Client: A phenylalanine on a strand, with a patch of lysines close by, stands out on this target, the DUF3189 family protein from Alkaliphilus. I have its sequence and a starting antibody Fv, numbered sequentially along each chain.
Target: MKYIYVFKKNDYAALLAAYIHLKMDYKHIKTKAIEPMKLFFMGIDHKLNEVYIIKSSCKIKILINILNGLATIFNHSIIIINLSKYDSFFYRINKKELNRSINKRMLEWRL
Starting design: VH: QVQLVQSGAEVKKPGSSVKVSCKASGGTSRIYFISWVRQAPGQGLEWMGRILVIKGTTNYAQKFQGRVTITADKSTSTAYMELSSLRSEDTAVYYCARTDLLKKPGSFMLAYWGQGTLVTVSS VL: DIQMTQSPSSVSASVGDRVTITCRASQGISDNLAWYQQTPGKAPKLLIYAADDLESGVPSRFSGSGSGTDFTLTISSLQPEDFATYYCQQGDVESSTFGPGTKVDIK

Backbone model:
């Protein structure tokens, strides 16, 4: 299974989601600008799923359609996690609330 | 603590194949890559490919696609690199190296290296 | 595959000198860059990963910087054991590429 976290504005949120998914220590994440429209491999989880992030330069729904089309062509099983909720100004400046929200969602998905 | 021990030096004729082994010991992660990197005499490092040992999935450098096969036996923690249709320019030291994926997400650094295996191709 | 270049190809330096080596990627690689030291007859040794993270046990005179396409390895005060060849390396999910190397010789 391939998990693909899609986002547009909040690079920290994407890194945080990947670290939490991989059960990695996220207190020292260095936020560097992520190159858009490139699939970045982040790691393998304990269930042997692959974890990726991708920054969109277009509307998120367009990127999701592209990713689903590529998965069909290459016969890959993918799960797309849309992080656009965290693009808001509130979540870009409130890392404590961002951390709480992402951790809650990961628990709800049992990832 | 992680140690990578490679098989011994080999002398091969052109047109033949060589298979080099790399046994990993130590370490706490079961999720890691083994890469193969060669170095011809007096030359730089050349990445050949890698395997994700737990899944058996491989990636190869374009230059070696079709000639190199990387495999692993996770029960013995041993990776193998086989290079076919050997030529004299394949004379090199062949290294295995390990990336632990839990050290830094998204990073592909080669933290641990084997001692190297000299493969000499001569007629 | 991504091409990596290094500059200079070689440098002659004295103990105590500051040495700067640069590495350029043919396309953006974020901070997915590592630096290695190799002395003759030995396997390479990881110095720096993620562009600027110092590997455990590596002396603090080694430092890395850069992101995107342009990267730098700096040795602040060269020591006798630092005469070696230095390689940069990038990696992604599909492939990895080394730079051609920079030889640091005694002047």
């Amino acid at each position: 299974m391939k998990y693909i976290y899609v986002f547009k504005k909040n690079d920290y949120a994407a890194l945080l989601a990947a670290y939490i998914h991989l059960k990695m220590d996220y207190k020292h994440i260095k936020t560097k600008a992520i190159e858009p429209m490139k699939l970045f491999f982040m790691g393998i989880d304990h269930k042997l799923n692959e974890v990726y992030i991708i920054k969109s330069s277009c509307k998120i729904k367009i990127l999701i359609n592209i990713l689903n089309g590529l998965a069909t062509i290459f016969n890959h099983s993918i799960i797309i996690i849309n992080l656009s909720k965290y693009d808001s100004f509130f979540y870009r400046i409130n890392k404590k609330e961002l951390n709480r929200s992402i951790n809650k969602r990961m628990l709800e998905w049992r990832l | 603590q992680v140690q990578l021990v490679q098989s011994g030096a080999e002398v091969k004729k052109p047109g033949s194949s060589v298979k080099v082994s790399c046994k990993a010991s130590g370490g706490t992660s079961r999720i890691y890559f083994i890469s193969w990197v060669r170095q011809a005499p007096g030359q730089g490092l050349e990445w050949m490919g890698r395997i994700l040992v737990i899944k058996g999935t491989t990636n190869y450098a374009q230059k070696f696609q079709g000639r190199v096969t990387i495999t692993a036996d996770k029960s013995t923690s041993t990776a193998y690199m086989e290079l076919s249709s050997l030529r004299s320019e394949d004379t090199a030291v062949y290294y295995c190296a390990r990336t632990d994926l839990l050290k830094k997400p998204g990073s592909f650094m080669l933290a641990y290296w084997g001692q190297g295996t000299l493969v000499t191709v001569s007629s | 595959d991504i091409q990596m270049t290094q500059s200079p190809s070689s440098v002659s330096a004295s103990v105590g000198d500051r040495v700067t080596i640069t590495c350029r990627a043919s396309q953006g690689i974020s901070d997915n860059l590592a630096w290695y030291q190799q002395t003759p007859g030995k396997a390479p040794k990881l110095l720096i990963y993620a562009a600027d993270d110092l590997e455990s046990g590596v002396p603090s005179r080694f430092s890395g910087s850069g992101s995107g396409t342009d990267f730098t390895l700096t040795i602040s005060s060269l020591q006798p054991e630092d005469f070696a060849t230095y390689y940069c390396q990038q990696g992604d999910v599909e492939s990895s590429t080394f730079g051609p190397g920079t030889k640091v010789d005694i002047k």
What does the antibody do there?

Consultant: That residue is Phe41. In the starting model, H:Phe33, H:Leu101, H:Phe108 and L:Val93 all pack against it. H:Leu101 also reaches Ile44, while light-chain aspartates face Lys30 and Lys32. The structures and the direction of every binding change here are computed predictions, not confirmed by measurement.

Client: Trial 1 is H:P105W in CDR-H3, a compact ring swapped for a large aromatic one. How does it fare?

Consultant: It ranks far worse, so the baseline stays as it is. H:Pro105 packs among Tyr19, Leu22, Met24 and Met42. With tryptophan, the model gives no reliable placement, so the new contacts are unknown. The much larger side chain may simply be too big for this spot.

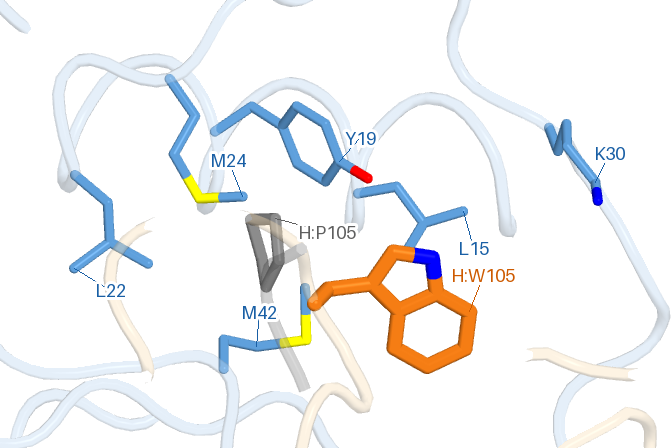
H:P105W with the old side chain in gray, the new one in orange and target residues including Tyr19, Leu22, Met24 and Met42 in blue. Throughout, dashed lines are the polar contacts of just the one model drawn; the discussion ignores those that don't recur across predictions.

Client: Trial 2 is H:I54V in CDR-H2, which trims one carbon from an apolar side chain. What changes?

Consultant: Its rank is about level with the baseline, which is kept. H:Ile54 packs on Leu48, and so does H:Val54. Both are apolar and branched, which probably explains why so little changes.

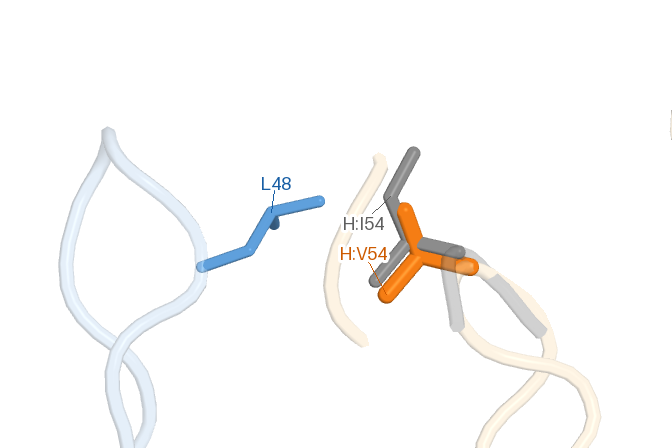
H:I54V beside target residue Leu48.

Client: Trial 3 is H:I31L in CDR-H1, where the two side chains have the same atoms but branch differently. Does that matter?

Consultant: It ranks better, and H:Leu31 enters the baseline. The old and new residues both pack on Ile44, so the contacts listed don't explain the gain. Leucine's different shape may suit this apolar neighbor, but that is only an inference.

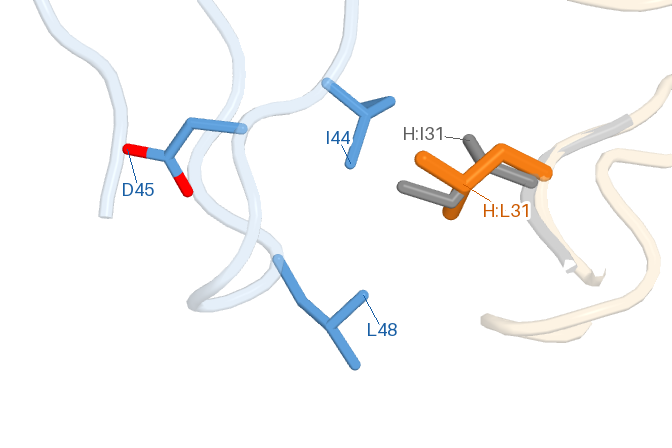
H:I31L near target residues Ile44, Asp45 and Leu48.

Client: Trial 4 pairs two mutations: H:K104D in CDR-H3, which reverses a charge, and L:V93L in CDR-L3, which lengthens an apolar side chain. What is the result?

Consultant: The pair ranks far worse and is dropped. In the baseline, H:Lys104 makes only slight contact with Tyr19, while L:Val93 packs on Phe41. The model places neither new residue reliably. The charge reversal and the added bulk are both possible causes, and this trial can't separate them.

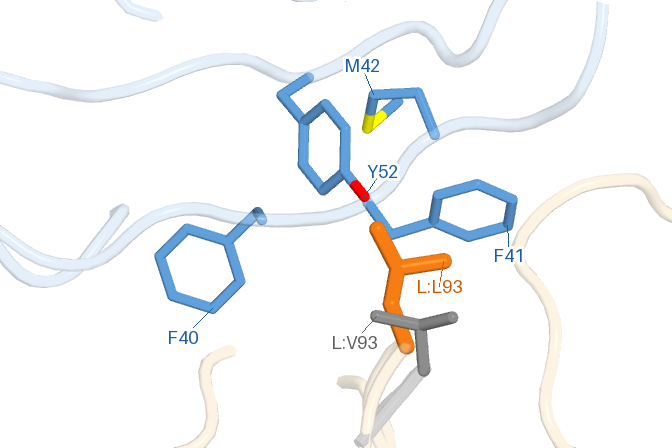
L:V93L, laid onto the earlier design's pose, with target residues Phe40, Phe41, Met42 and Tyr52.

Client: Trial 5 is H:L31Q, which puts a polar amide at the CDR-H1 position from trial 3. Does it help?

Consultant: It ranks worse, and H:Leu31 stays. Glutamine still packs on Ile44 and adds a side-chain hydrogen bond to that residue's backbone. Elsewhere, the backbone of L:Ala50 gains a hydrogen bond to Lys32. The extra bonds don't rescue the rank, perhaps because a polar side chain suits apolar Ile44 less well.

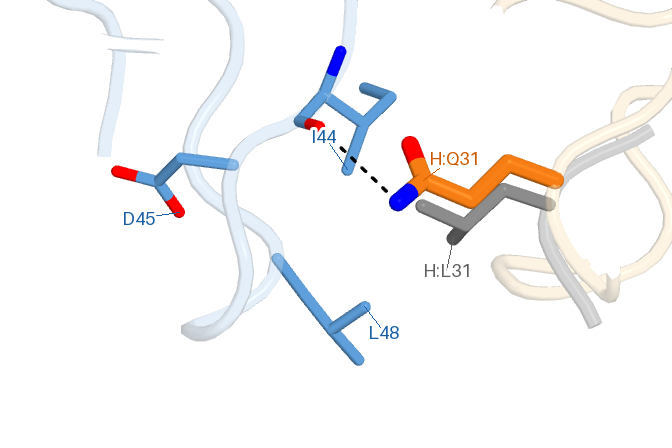
H:L31Q near target residues Ile44, Asp45 and Leu48.

Client: Trial 6 is H:L102R in CDR-H3, an apolar side chain exchanged for a long, positively charged one. What happens?

Consultant: This one ranks better and joins the baseline. H:Leu102 packs on Met24. H:Arg102 keeps that packing and adds side-chain hydrogen bonds to the backbones of Leu22 and Lys23. Those bonds, which leucine's side chain can't make, are the likely source of the gain.

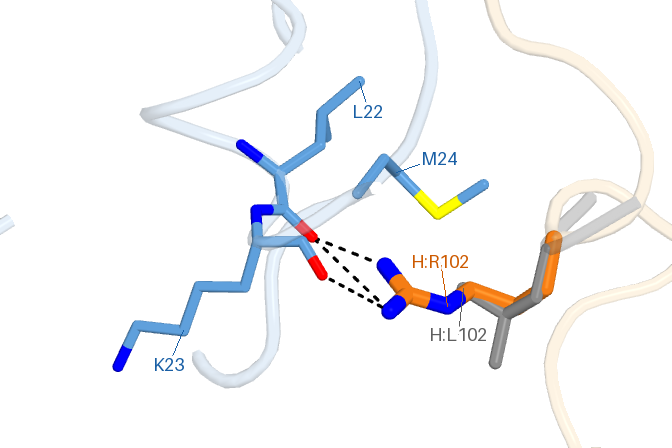
H:L102R with target residues Leu22, Lys23 and Met24.

Client: Trial 7 is H:P105L, a return to the CDR-H3 proline, now with a flexible apolar replacement. Is it tolerated?

Consultant: No, it ranks far worse, and proline remains. H:Leu105 still packs on Tyr19, Leu22, Met24 and Met42, so its own contacts don't account for the drop. Two others disappear: H:Leu101 on Ile44 and L:Ser30 on Phe40. Like tryptophan, leucine lacks proline's rigid ring, and losing that rigidity may disturb the loop.

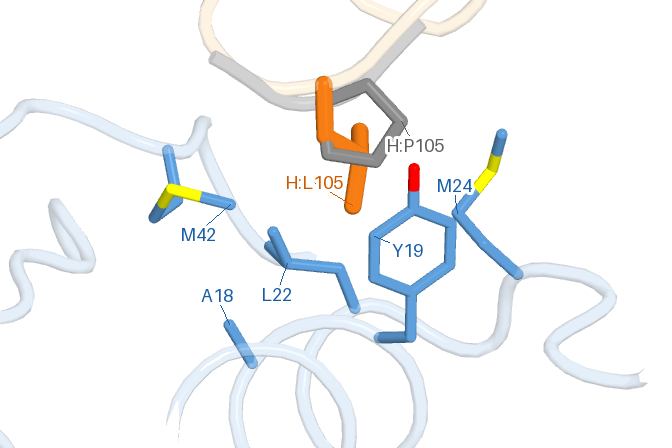
H:P105L among target residues including Tyr19, Leu22, Met24 and Met42.

Client: Trial 8 combines H:L31G in CDR-H1, which removes a side chain, with L:A50D in CDR-L2, which adds a negative charge near the lysines. How does the pair do?

Consultant: It ranks far worse, so neither mutation is kept. H:Leu31 packs on Ile44, but H:Gly31 holds no steady contact. L:Ala50 only grazes Lys32, whereas L:Asp50 makes a backbone hydrogen bond to Lys30. L:Asp92 also gains a salt bridge with Lys38, and H:Lys55 packs on Glu50. Against that, H:Arg102 loses its bond to Lys23, and L:Gln27 and L:Gly28 lose theirs to Lys38. Losing the apolar side chain is a plausible cause, but the pairing leaves it unproven.

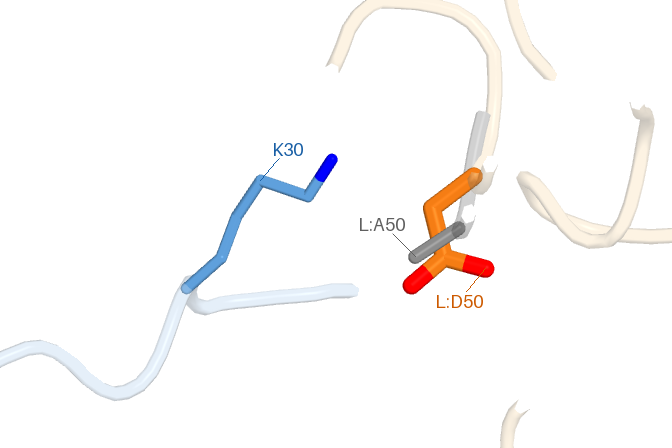
L:A50D with target residue Lys30.

Client: Trial 9 pairs two CDR-L2 mutations: L:D52E, which keeps the charge on a longer side chain, and L:D53V, which removes a charge. What do they do?

Consultant: Together they rank about even with the baseline, which is unchanged. L:Asp52 bridges Lys30 and Lys32, while L:Glu52 bridges only Lys30. L:Asp53 also has a salt bridge with Lys30, and L:Val53 has no steady contact. H:Lys104 gains a hydrogen bond to Tyr19. The negative charge left at position 52 may be enough to hold Lys30.

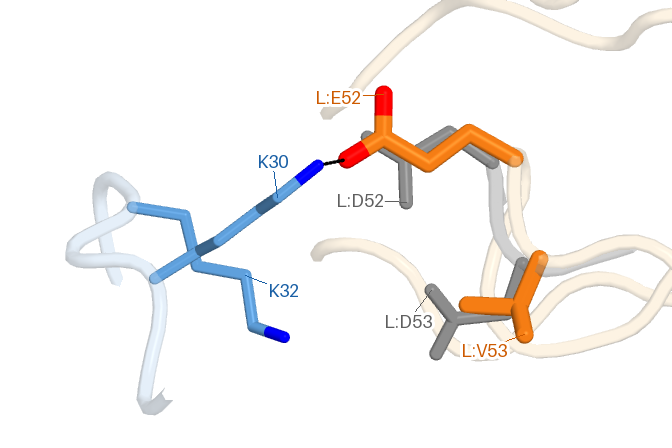
L:D52E and L:D53V near target residues Lys30 and Lys32.

Client: Trial 10 joins H:R102I in CDR-H3, a charged side chain made apolar, with L:D53R in CDR-L2, a negative charge made positive. Where does it land?

Consultant: Far below the baseline, which stands. H:Arg102 gives up its bonds to the Leu22 and Lys23 backbones, and H:Ile102 has only a weak contact with Met24. L:Asp53 loses its salt bridge with Lys30, leaving L:Arg53 lightly against His28. L:Gly28 gains a backbone hydrogen bond to Glu35, but L:Ser30 no longer packs on Phe40. Lost hydrogen bonding and like charges near Lys30 could both contribute, in unknown shares.

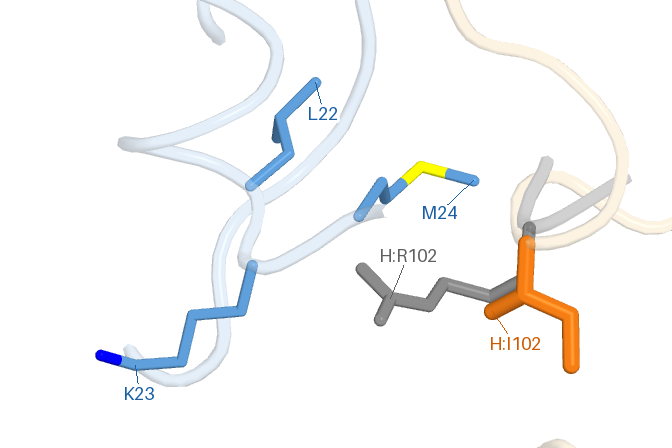
H:R102I with target residues Leu22, Lys23 and Met24.

Client: Trial 11 is H:L101K in CDR-H3, an apolar side chain replaced by a charged one. What follows?

Consultant: It ranks far worse, and leucine stays. H:Leu101 packs on Ile44 in the baseline. The model finds no dependable placement for H:Lys101. A positive charge probably sits poorly against that apolar surface.

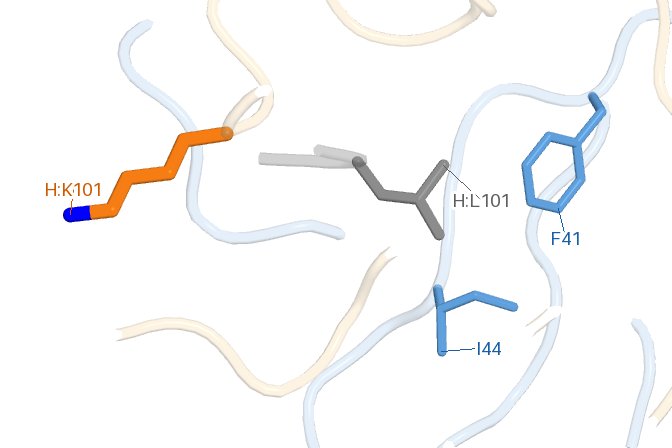
H:L101K, laid onto the earlier design's pose, with target residues Phe41 and Ile44.

Client: Trial 12 pairs L:N32Q in CDR-L1, a slightly longer amide, with L:V93I in CDR-L3, a slightly larger apolar side chain. Any effect?

Consultant: The pair ranks better, and both mutations enter the baseline. L:Asn32 hardly meets Phe40, while L:Gln32 packs on it. L:Ile93 keeps valine's packing on Phe41. L:Ser67 gains contact with Lys32, though L:Gln27 loses its hydrogen bond to Lys38. Glutamine's extra length may help it reach Phe40, but the gain belongs to the pair.

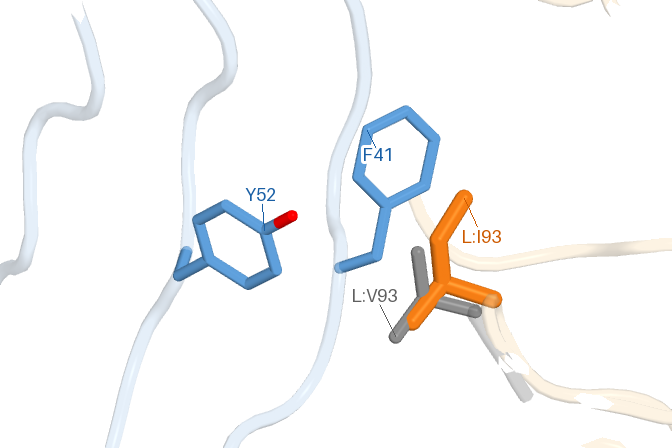
L:V93I with target residues Phe41 and Tyr52.

Client: Trial 13 is L:D53E in CDR-L2, the same charge on a longer side chain. Does length matter there?

Consultant: Hardly: it ranks about the same, and aspartate is kept. Both residues form a salt bridge with Lys30, though L:Ser67 loses its packing on Lys32. The preserved charge likely accounts for the small effect.

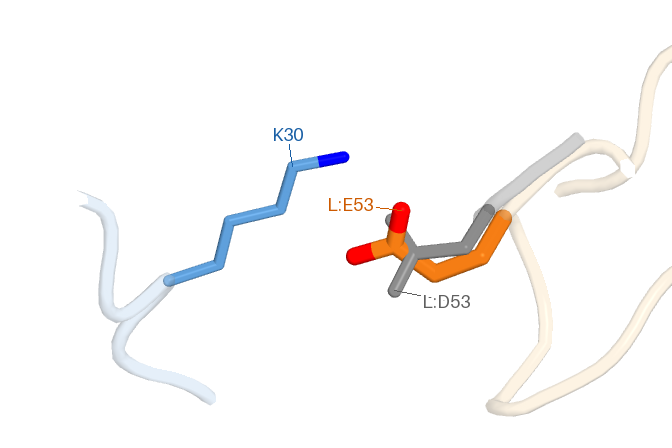
L:D53E with target residue Lys30.

Client: Trial 14 is H:G106S in CDR-H3, which adds a small polar side chain. What does it bring?

Consultant: It ranks worse, so glycine stays. The backbone hydrogen bond to Met42 survives. H:Ser106 also packs on Met42 and bonds through its side chain to the Phe41 backbone. The contacts improve while the rank falls, so they don't explain the result.

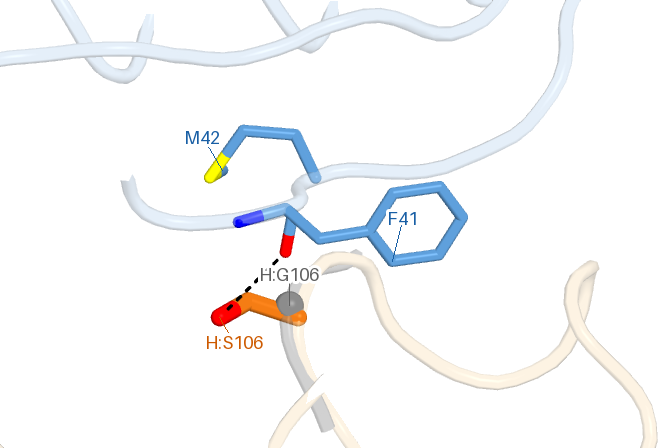
H:G106S with target residues Phe41 and Met42.

Client: Which design stands at the end?

Consultant: The one from trial 12, carrying H:I31L, H:L102R, L:N32Q and L:V93I. It is predicted to rank far better than the start, and its modelled interface is confident.
Final design: VH: QVQLVQSGAEVKKPGSSVKVSCKASGGTSRLYFISWVRQAPGQGLEWMGRILVIKGTTNYAQKFQGRVTITADKSTSTAYMELSSLRSEDTAVYYCARTDLRKKPGSFMLAYWGQGTLVTVSS VL: DIQMTQSPSSVSASVGDRVTITCRASQGISDQLAWYQQTPGKAPKLLIYAADDLESGVPSRFSGSGSGTDFTLTISSLQPEDFATYYCQQGDIESSTFGPGTKVDIK

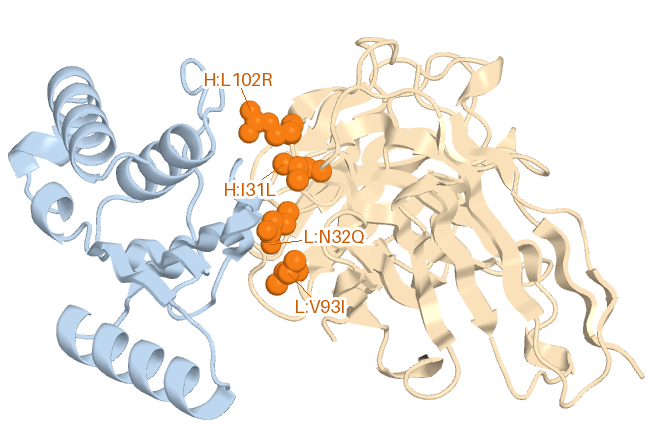
The whole final complex, with the target in pale blue, the binder in pale orange and the side chains that differ from the start as orange spheres.

Client: So what does this target want from a binder?

Consultant: The predictions favor an apolar heavy-chain core. Leucine does best of the residues tried at H:31, against Ile44, and H:Leu101 should stay apolar. H:54 accepts isoleucine or valine against Leu48. In CDR-H3, keep H:Pro105, since both larger replacements rank far worse, and keep H:Gly106, since even serine costs rank. Arginine suits H:102, where it can pack on Met24 and bond to the nearby backbone.

On the light chain, the paired trial favors glutamine at L:32 and isoleucine at L:93, facing Phe40 and Phe41, without showing which matters more. Negative charge at L:52 and L:53 suits Lys30 and Lys32. Aspartate and glutamate look interchangeable at L:53, and even valine is tolerated there alongside L:Glu52. Avoid polar, charged or missing side chains against Ile44, and be wary of positive charge near the lysines, though that warning rests on a paired trial. Above all, don't judge a mutation by its contacts alone: H:P105L keeps its own, H:L31Q and H:G106S add some, and all three rank lower.